Designing a minibinder against a PknH-like protein

The target is a PknH-like extracellular domain-containing protein.

Target sequence: MGKTVVRQSRVGMAVAMLMTFFPLPACGSGQGPREGAAAEETRTAGAQAKPLSKADLERATITDTDLGGYEVNRILAAPSASHRTADPAECTPVVQALGGSSGFTATARTGRMISSKQHGPGASMILSSHSAGDAARVIDAFRTAAKRCETFKDIRADFRYGDAELQPDPGYGDESVSLRLTQLAADSEDEEPIRVPFAVVAVRQGTTVAMFYEFNLPAGPRGKDPAVVPEAIIRAQLNKLSKLTVSK

Starting binder: MIKKLRDLPKFDKKEIEKLGIVQVFEAKGPNGDTVLIAIDDKGDIHIRSNAPPDDERIMKIFLKAAVKQMLADSDEDEYEKALKKFEEYLE

Structure prediction before any mutation:
């Protein structure tokens, strides 16, 4: 009778990791760089060391043709750091992320509203280019605040937020953070607030930060359904970004 | 709640160009109700909705909150002007 127990679980995995560091080296297919001389060979170093230019960021952003069942529209996204603040102040990165921004000035930024053609949810999306250090700091600041901040106020807009809950890491890009929360909106202190569910997913891929946010139209007293950023939108954007940075 | 419309109100790409729309915001409810808010390059606000008007309190609060959210990183003068125009629109 043969033994069935022989599982060499520790052997093959270590070797495979050594080979995956270099994406395809240009492959040598001569034709088709985007424009002239800048298209040469700076693949790995450029993607990791230099932020994408505005033009490259725009080319890396999804359009109607990249994502079936959605309509993609441009929205304004100035590169300046957000000046929104929260009370308590440590929650400021969450308030800034609700508009797809941060306390860091981007070197370039662009925005899209992605709308489902059917009944499903869409998302707003902001792509920001940063230095590599700042791209990491944007995500770290947001993650830290998302862990600490369950209830806070947006000072300028005079909104309170509650039920903020850091979700399990969805595993997008190089690092990602998913947060769910509820805006409490009212015209006066005497009124019962309406509850507007919000979702924010922040992803860093190299020197690029992609922030996705979505919120629900409140449906009377049952506006408790969580907001959802569709995974299809996130994956389409990150895939397009990956293809551009590799081929560049 | 008026639930007769399956075709969502939209700002198509030709309208966005003609009107000078620079921001579009969309919110959907669990029953398919949709609100679209757009801001043009003059700061004027355009709203389209198939949500029933019989929930006017909730809709007004939500619309004001959404406009404040869209303008939250504008400078103070731009924010105040746009919010004032929007509140006049609600009248």

All structures and binding changes here are computed predictions, not laboratory measurements.

1. The first candidate is F11T/D73H. The binder's loop residue Phe11 grazes the target's Asn73, while Asp73, also in a loop, hydrogen-bonds to the target's Ser82 and His83 backbone and lies against Arg84. Predicted affinity is much lower. Thr11 makes no steady contact, His73 rests on the target's Pro79 instead, and the binder shifts. Losing the aspartate's polar network is a likely cause, though Thr11 may contribute.

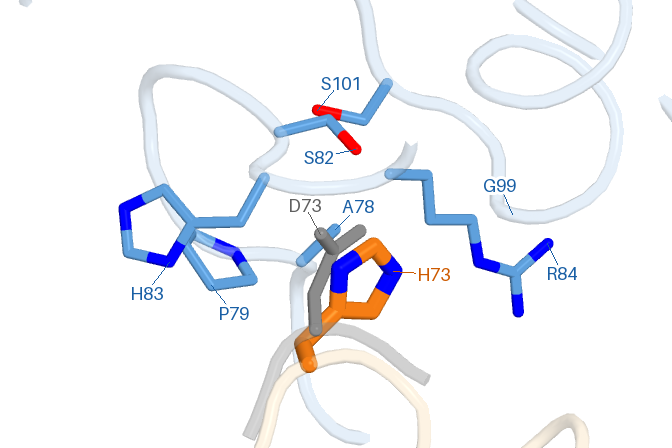
D73H near the target's Pro79, Ser82, His83 and Arg84, with the old side chain gray, the new one orange and target residues blue. Dashes in these pictures mark polar contacts in a single prediction; the discussion ignores those that don't recur across predictions.

2. Next comes K13R/G32S/K68Y. Lys13, in helix 1, forms a salt bridge with the target's Asp64 and bonds to the Val72 backbone. Gly32 brushes the target's His119, and Lys68, in helix 2, contacts its Ala157 backbone and Phe159. The candidate has lower predicted affinity. Ser32 bonds to His119 and Tyr68 to the target's Asp154, but Arg13 switches to Glu71, and the binder's Lys28 loses its backbone bond to Leu217. The new contacts apparently fail to repay those lost.

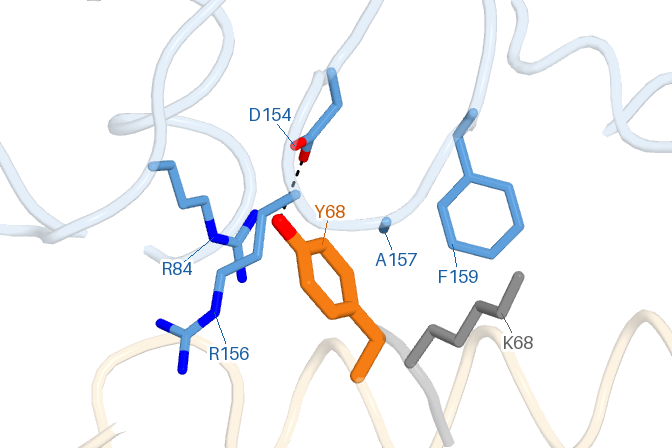
K68Y with the target's Asp154, Arg156, Ala157 and Phe159.

3. K13Y/A27L/E76Y changes Lys13 again, along with Ala27, which sits on the target's Leu217, and Glu76 in helix 3, which pairs with its Arg156. Predicted affinity comes out lower. In a shifted pose, Tyr13 lies across the target's Glu71, Asn73, Met113 and Ser115, Leu27 meets Phe215, and Tyr76 hardly reaches Arg156. Uncharged rings cannot replace salt bridges, which may explain the decline.

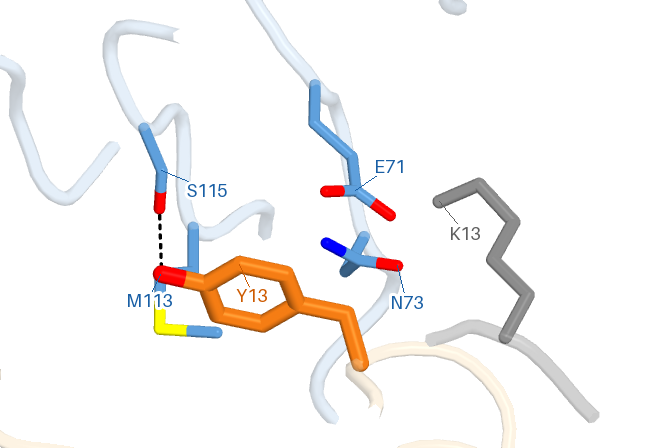
K13Y with the target's Glu71, Asn73, Met113 and Ser115.

4. K13R/A65V/A72D/D73Y revisits Lys13 and Asp73 and alters helix 2, where Ala65 touches the target's Phe159 and Ala72 its Arg84 and Arg156. The result is lower predicted affinity. Arg13 keeps the lysine's contacts this time, and Val65 extends to the target's Gln183, Ala185 and Phe198. Asp72 touches only Arg84, while Tyr73 finds no steady partner. Suspicion again falls on removing Asp73, although nothing isolates that change.

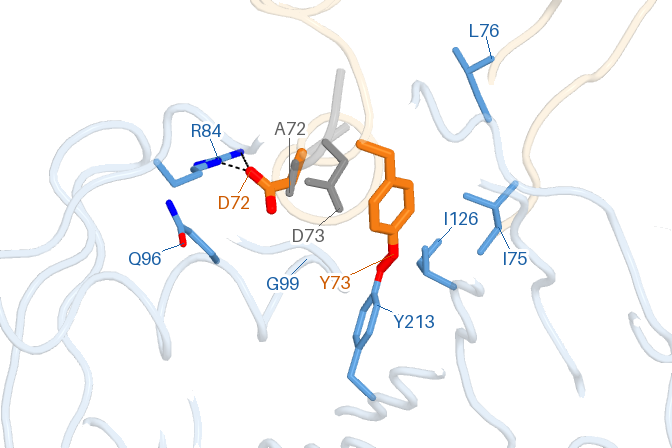
D73Y and A72D, with target residues including Leu76, Arg84 and Gln96.

5. In R6N/K28Q/G32L/D55F, the most engaged old residue is Lys28 on strand 1, which bonds to the backbone of the target's Ser116, Gln118, Gly120 and Leu217. Gly32 skims His119; Arg6 and Asp55 have no steady contacts. Predicted affinity is far lower, and no reliable pose emerges. With no new contacts to read, the responsible change is unknown.

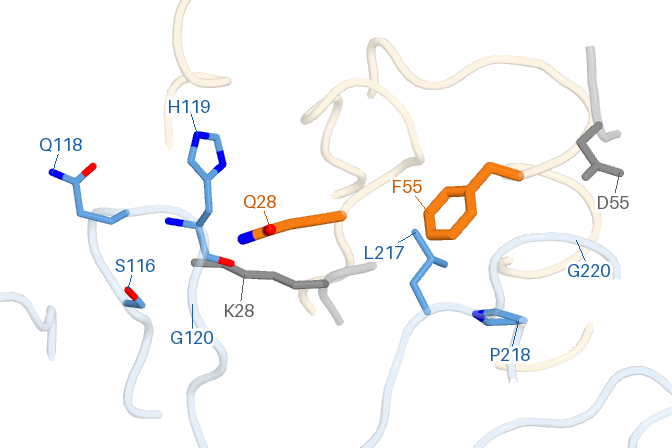
K28Q and D55F overlaid on the earlier pose, with the target's Ser116, Gln118, Gly120 and Leu217.

6. K10D/S74D alters two loop residues: Lys10, lightly touching the target's Glu71, and Ser74, whose backbone bonds to its Arg156. Here predicted affinity is lower. Asp74 keeps that bond but gains no salt bridge, Asp10 has no steady contact, and the pose shifts. Putting a negative charge near Glu71 may be unfavorable.

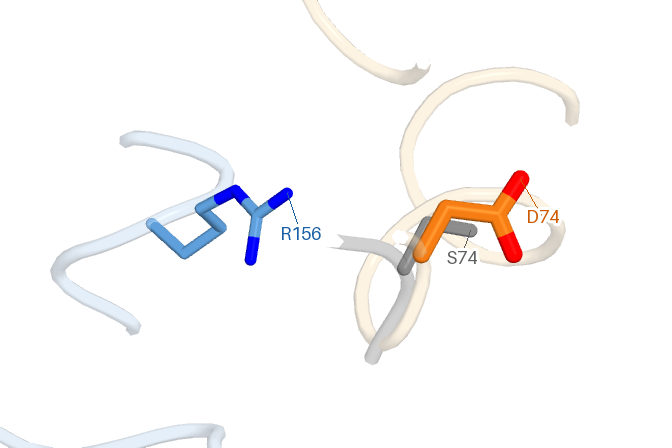
S74D beside the target's Arg156.

7. The next candidate is Q23A/K64E/A65K/S74L. Gln23 and Lys64 sit at the fringes of the target's Ile75 and Asp187 respectively, Ala65 meets Phe159, and Ser74 bonds to Arg156. Predicted affinity is much lower, with no trustworthy placement of the binder. Glu64 might repel Asp187, or Lys65 might force a charge against Phe159, but both ideas are conjecture.

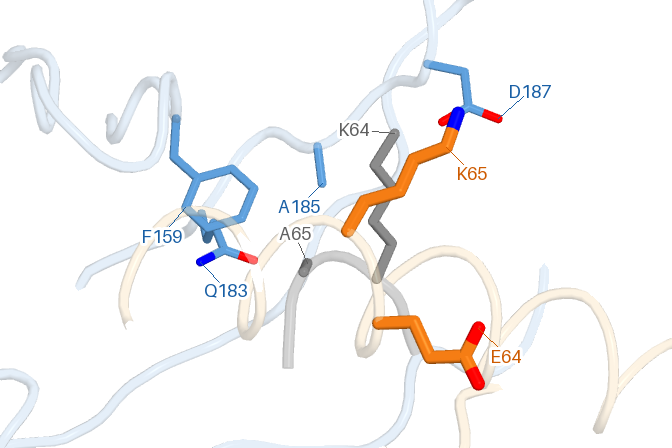
A65K and K64E overlaid on the earlier pose, with the target's Phe159, Gln183, Ala185 and Asp187.

8. T34V/D54L replaces Thr34 on strand 2, in slight contact with the target's Leu217, and Asp54, a loop residue with no steady partner. Predicted affinity is higher, making this the best design so far, and both changes carry forward. Neither new side chain adds a contact. Elsewhere, the binder's Leu8 settles against the target's Lys117 and Gln118. Valine suits strands and may steady the fold, but the contacts do not directly explain the gain.

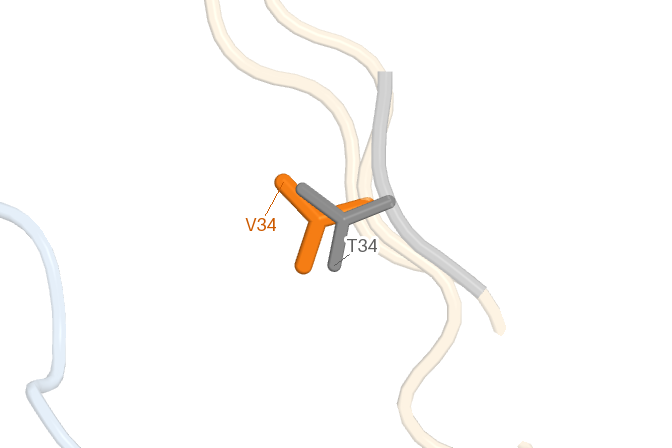
T34V, with no target residue near enough to be drawn.

9. K64R/Q69S acts on helix 2. Lys64 just reaches the target's Asp187, and Gln69 hydrogen-bonds to its Arg84 and Leu98 backbone. Against the best design so far, predicted affinity is lower. Arg64 forms a salt bridge with Asp187, but Ser69 only grazes Arg84 and Gln183, and the binder shifts. Serine is probably too short to do the glutamine's job.

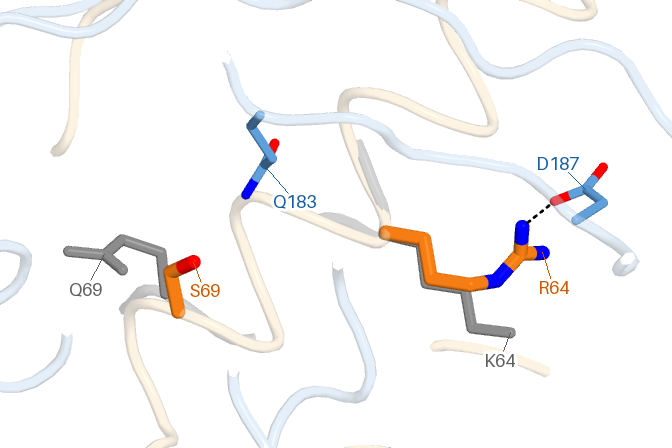
Q69S and K64R with the target's Gln183 and Asp187.

10. In D12T/Q23N/A72D, Asp12 starts out brushing the target's Glu71, and Gln23 its Ile75 and Leu76, while Ala72 contacts Arg84 and Arg156. This candidate has higher predicted affinity and becomes the best design so far, with all three changes kept. Thr12 has no steady contact and Asn23 stays peripheral. Asp72 forms a salt bridge with Arg84, plausibly outweighing its closeness to the target's negative Asp154. That bridge was absent in candidate 4, which lacked Asp73, so the benefit may depend on its neighbors.

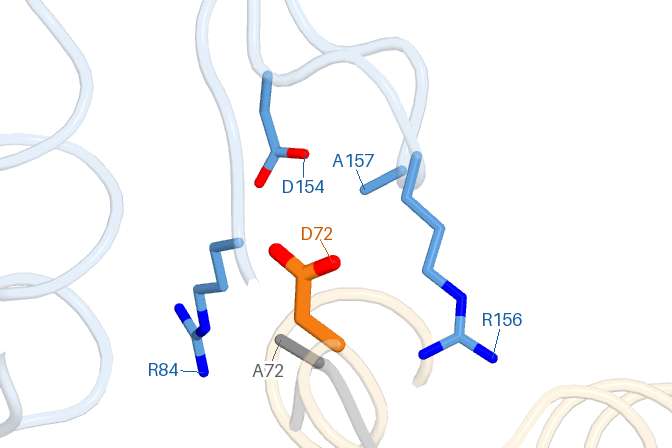
A72D with the target's Arg84, Asp154, Arg156 and Ala157.

11. L8V/I16M/L71Q changes Leu8, now lying on the target's Lys117, Gln118 and His119; Ile16, against its Asn73; and Leu71, at the edge of its Arg156. Far lower predicted affinity follows, and the pose is too uncertain to interpret. Shortening Leu8 or swapping branched Ile16 for flexible methionine could loosen the packing, but the effects cannot be separated.

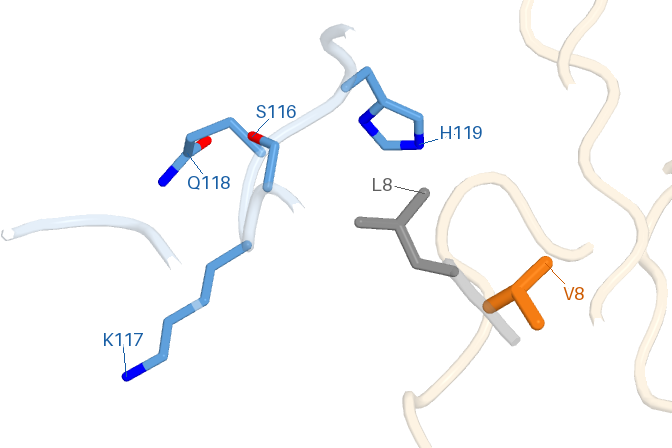
L8V overlaid on the earlier pose, with the target's Ser116, Lys117, Gln118 and His119.

12. Now consider K13L/I16M/F25W/A65V. Lys13 holds the target's Asp64, Val72 and Asn73, and Ile16 also meets Asn73. Phe25 rests on the target's Tyr213 and Phe215, and Ala65 on Phe159. Predicted affinity is much lower, again without a dependable pose. Leucine cannot make the lysine's salt bridge, and tryptophan may crowd its site. I16M is shared with candidate 11, which makes it a suspect too.

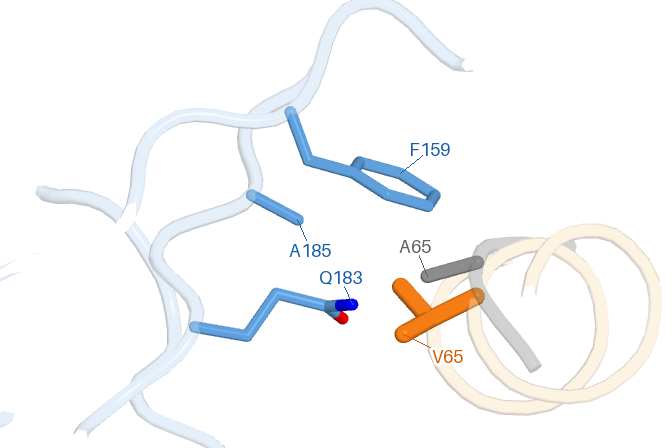
A65V overlaid on the earlier pose, with the target's Phe159, Gln183 and Ala185.

13. V24M/K28T/K60R/L71S spans strand 1 and helix 2. Val24 touches the target's Met113, and Lys28 bonds to the backbone of its Gly120 and Leu217. Lys60 has no steady partner, and Leu71 skims Arg156. Predicted affinity is higher, so all four changes pass into the best design so far. Met24 adds contact with the target's Asn73. Thr28 keeps the Leu217 bond, meets Pro121 and hydrogen-bonds to Glu214. Arg60 forms a salt bridge with Asp187, and Ser71 remains marginal, while neighboring Asp72 gains a bridge to Arg156. Added packing and charge pairing probably share the credit.

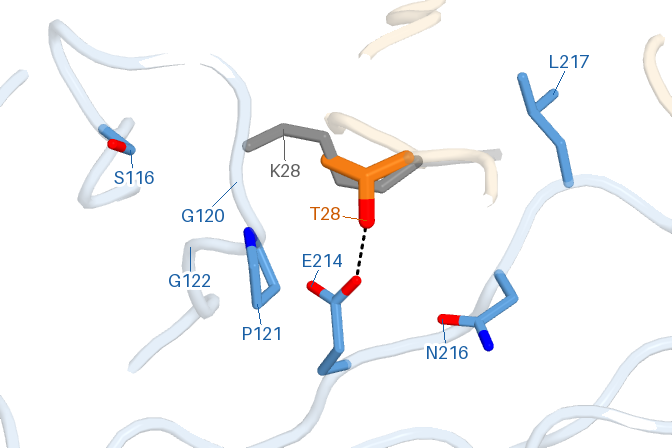
K28T with the target's Gly120, Pro121, Glu214 and Leu217.

14. D73Y/S74L changes the loop after helix 2. Asp73 bonds to the target's Ser82 and His83 and now forms a salt bridge with Arg84; Ser74 bonds to Arg156. The candidate's predicted affinity is far lower. Tyr73 turns to the target's Leu76 and Ala78, Leu74 makes no steady contact, and the binder's Asp72 loses its backbone bond to Arg156. Bulky, uncharged side chains seem poorly suited to this polar patch.

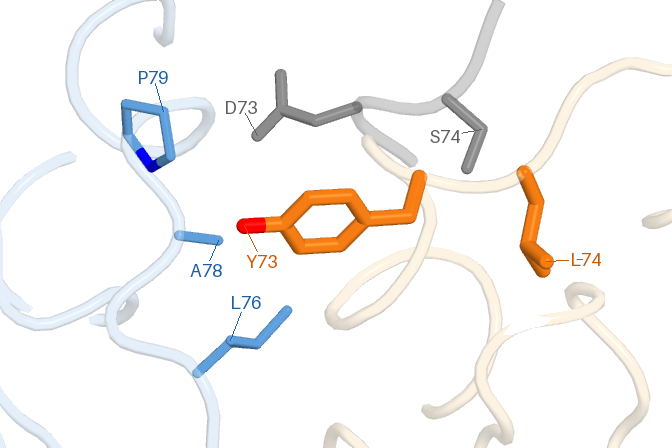
D73Y and S74L with the target's Leu76, Ala78 and Pro79.

15. Q69M/Y89F replaces Gln69, now bonded to the target's Arg84 and Tyr161 and resting on Phe198, and Tyr89 in helix 3, which has no steady target contact. Predicted affinity ends up lower. Phe89 likewise stays clear. Met69 nestles among the target's Leu98, Phe159 and Phe198, but the glutamine's hydrogen bonds vanish, as do those of the binder's Asp73 to Ser82 and His83. Hydrophobic packing appears to be an inadequate substitute.

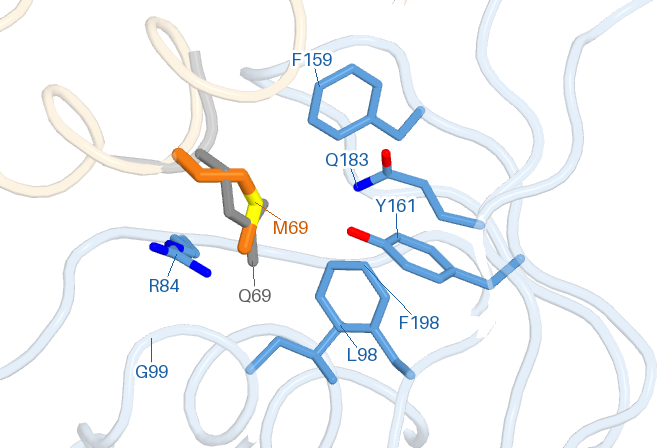
Q69M with the target's Arg84, Leu98, Phe159, Tyr161 and Phe198.

16. G32L/Q69I changes the same glutamine together with Gly32, which lightly touches the target's His119. Predicted affinity is much lower. The binder adopts a different pose, with Leu32 on the target's Glu71 and Ile69 on its Arg84 and Ala157. Isoleucine lacks the polar tip of glutamine, and leucine may not tolerate the backbone shape that glycine allows; either could displace the binder.

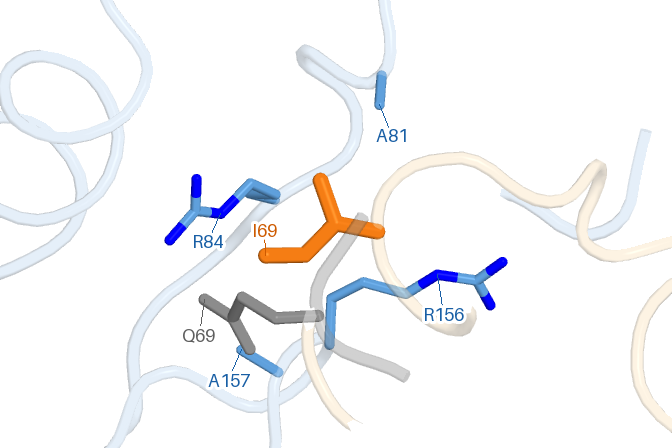
Q69I with the target's Ala81, Arg84, Arg156 and Ala157.

The best design overall is candidate 13, carrying D12T/Q23N/V24M/K28T/T34V/D54L/K60R/L71S/A72D. Its modelled interface is confident, and its predicted affinity is far higher than that of the starting binder.

Final binder: MIKKLRDLPKFTKKEIEKLGIVNMFEATGPNGDVVLIAIDDKGDIHIRSNAPPLDERIMRIFLKAAVKQMSDDSDEDEYEKALKKFEEYLE

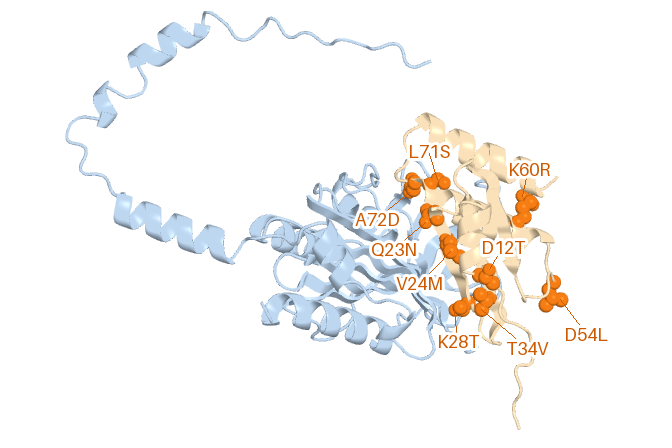
The final complex, with the target pale blue, the binder pale orange and side chains that differ from the start as orange spheres.

Since changes always came in groups, these lessons are inferences. The predictions favor a binder whose strand 1 makes backbone bonds from Val22 and Thr28 to the target's Leu76 and Leu217. Hydrophobic side chains at binder positions 24, 25, 27, 35, 58, 61 and 62 cover the target's Met113, Ile194, Val196, Phe215 and Leu217, with a small alanine at 65 against Phe159.

Around that core, they favor matched charges: the binder's Lys13 against the target's Asp64, Arg57 against Glu191, Arg60 against Asp187, and acidic residues at 72, 73 and 76 against Arg84 and Arg156. Binder position 69 seems to need glutamine's combination of reach and hydrogen bonding.

The predictions argue against rings in place of Asp73, short or nonpolar side chains at 69, and losing the charge at 13. Candidates that replace Ile16, Gly32, Ala65 or Ser74 also have lower predicted affinity. Above all, avoid buying extra packing at the cost of an established polar network.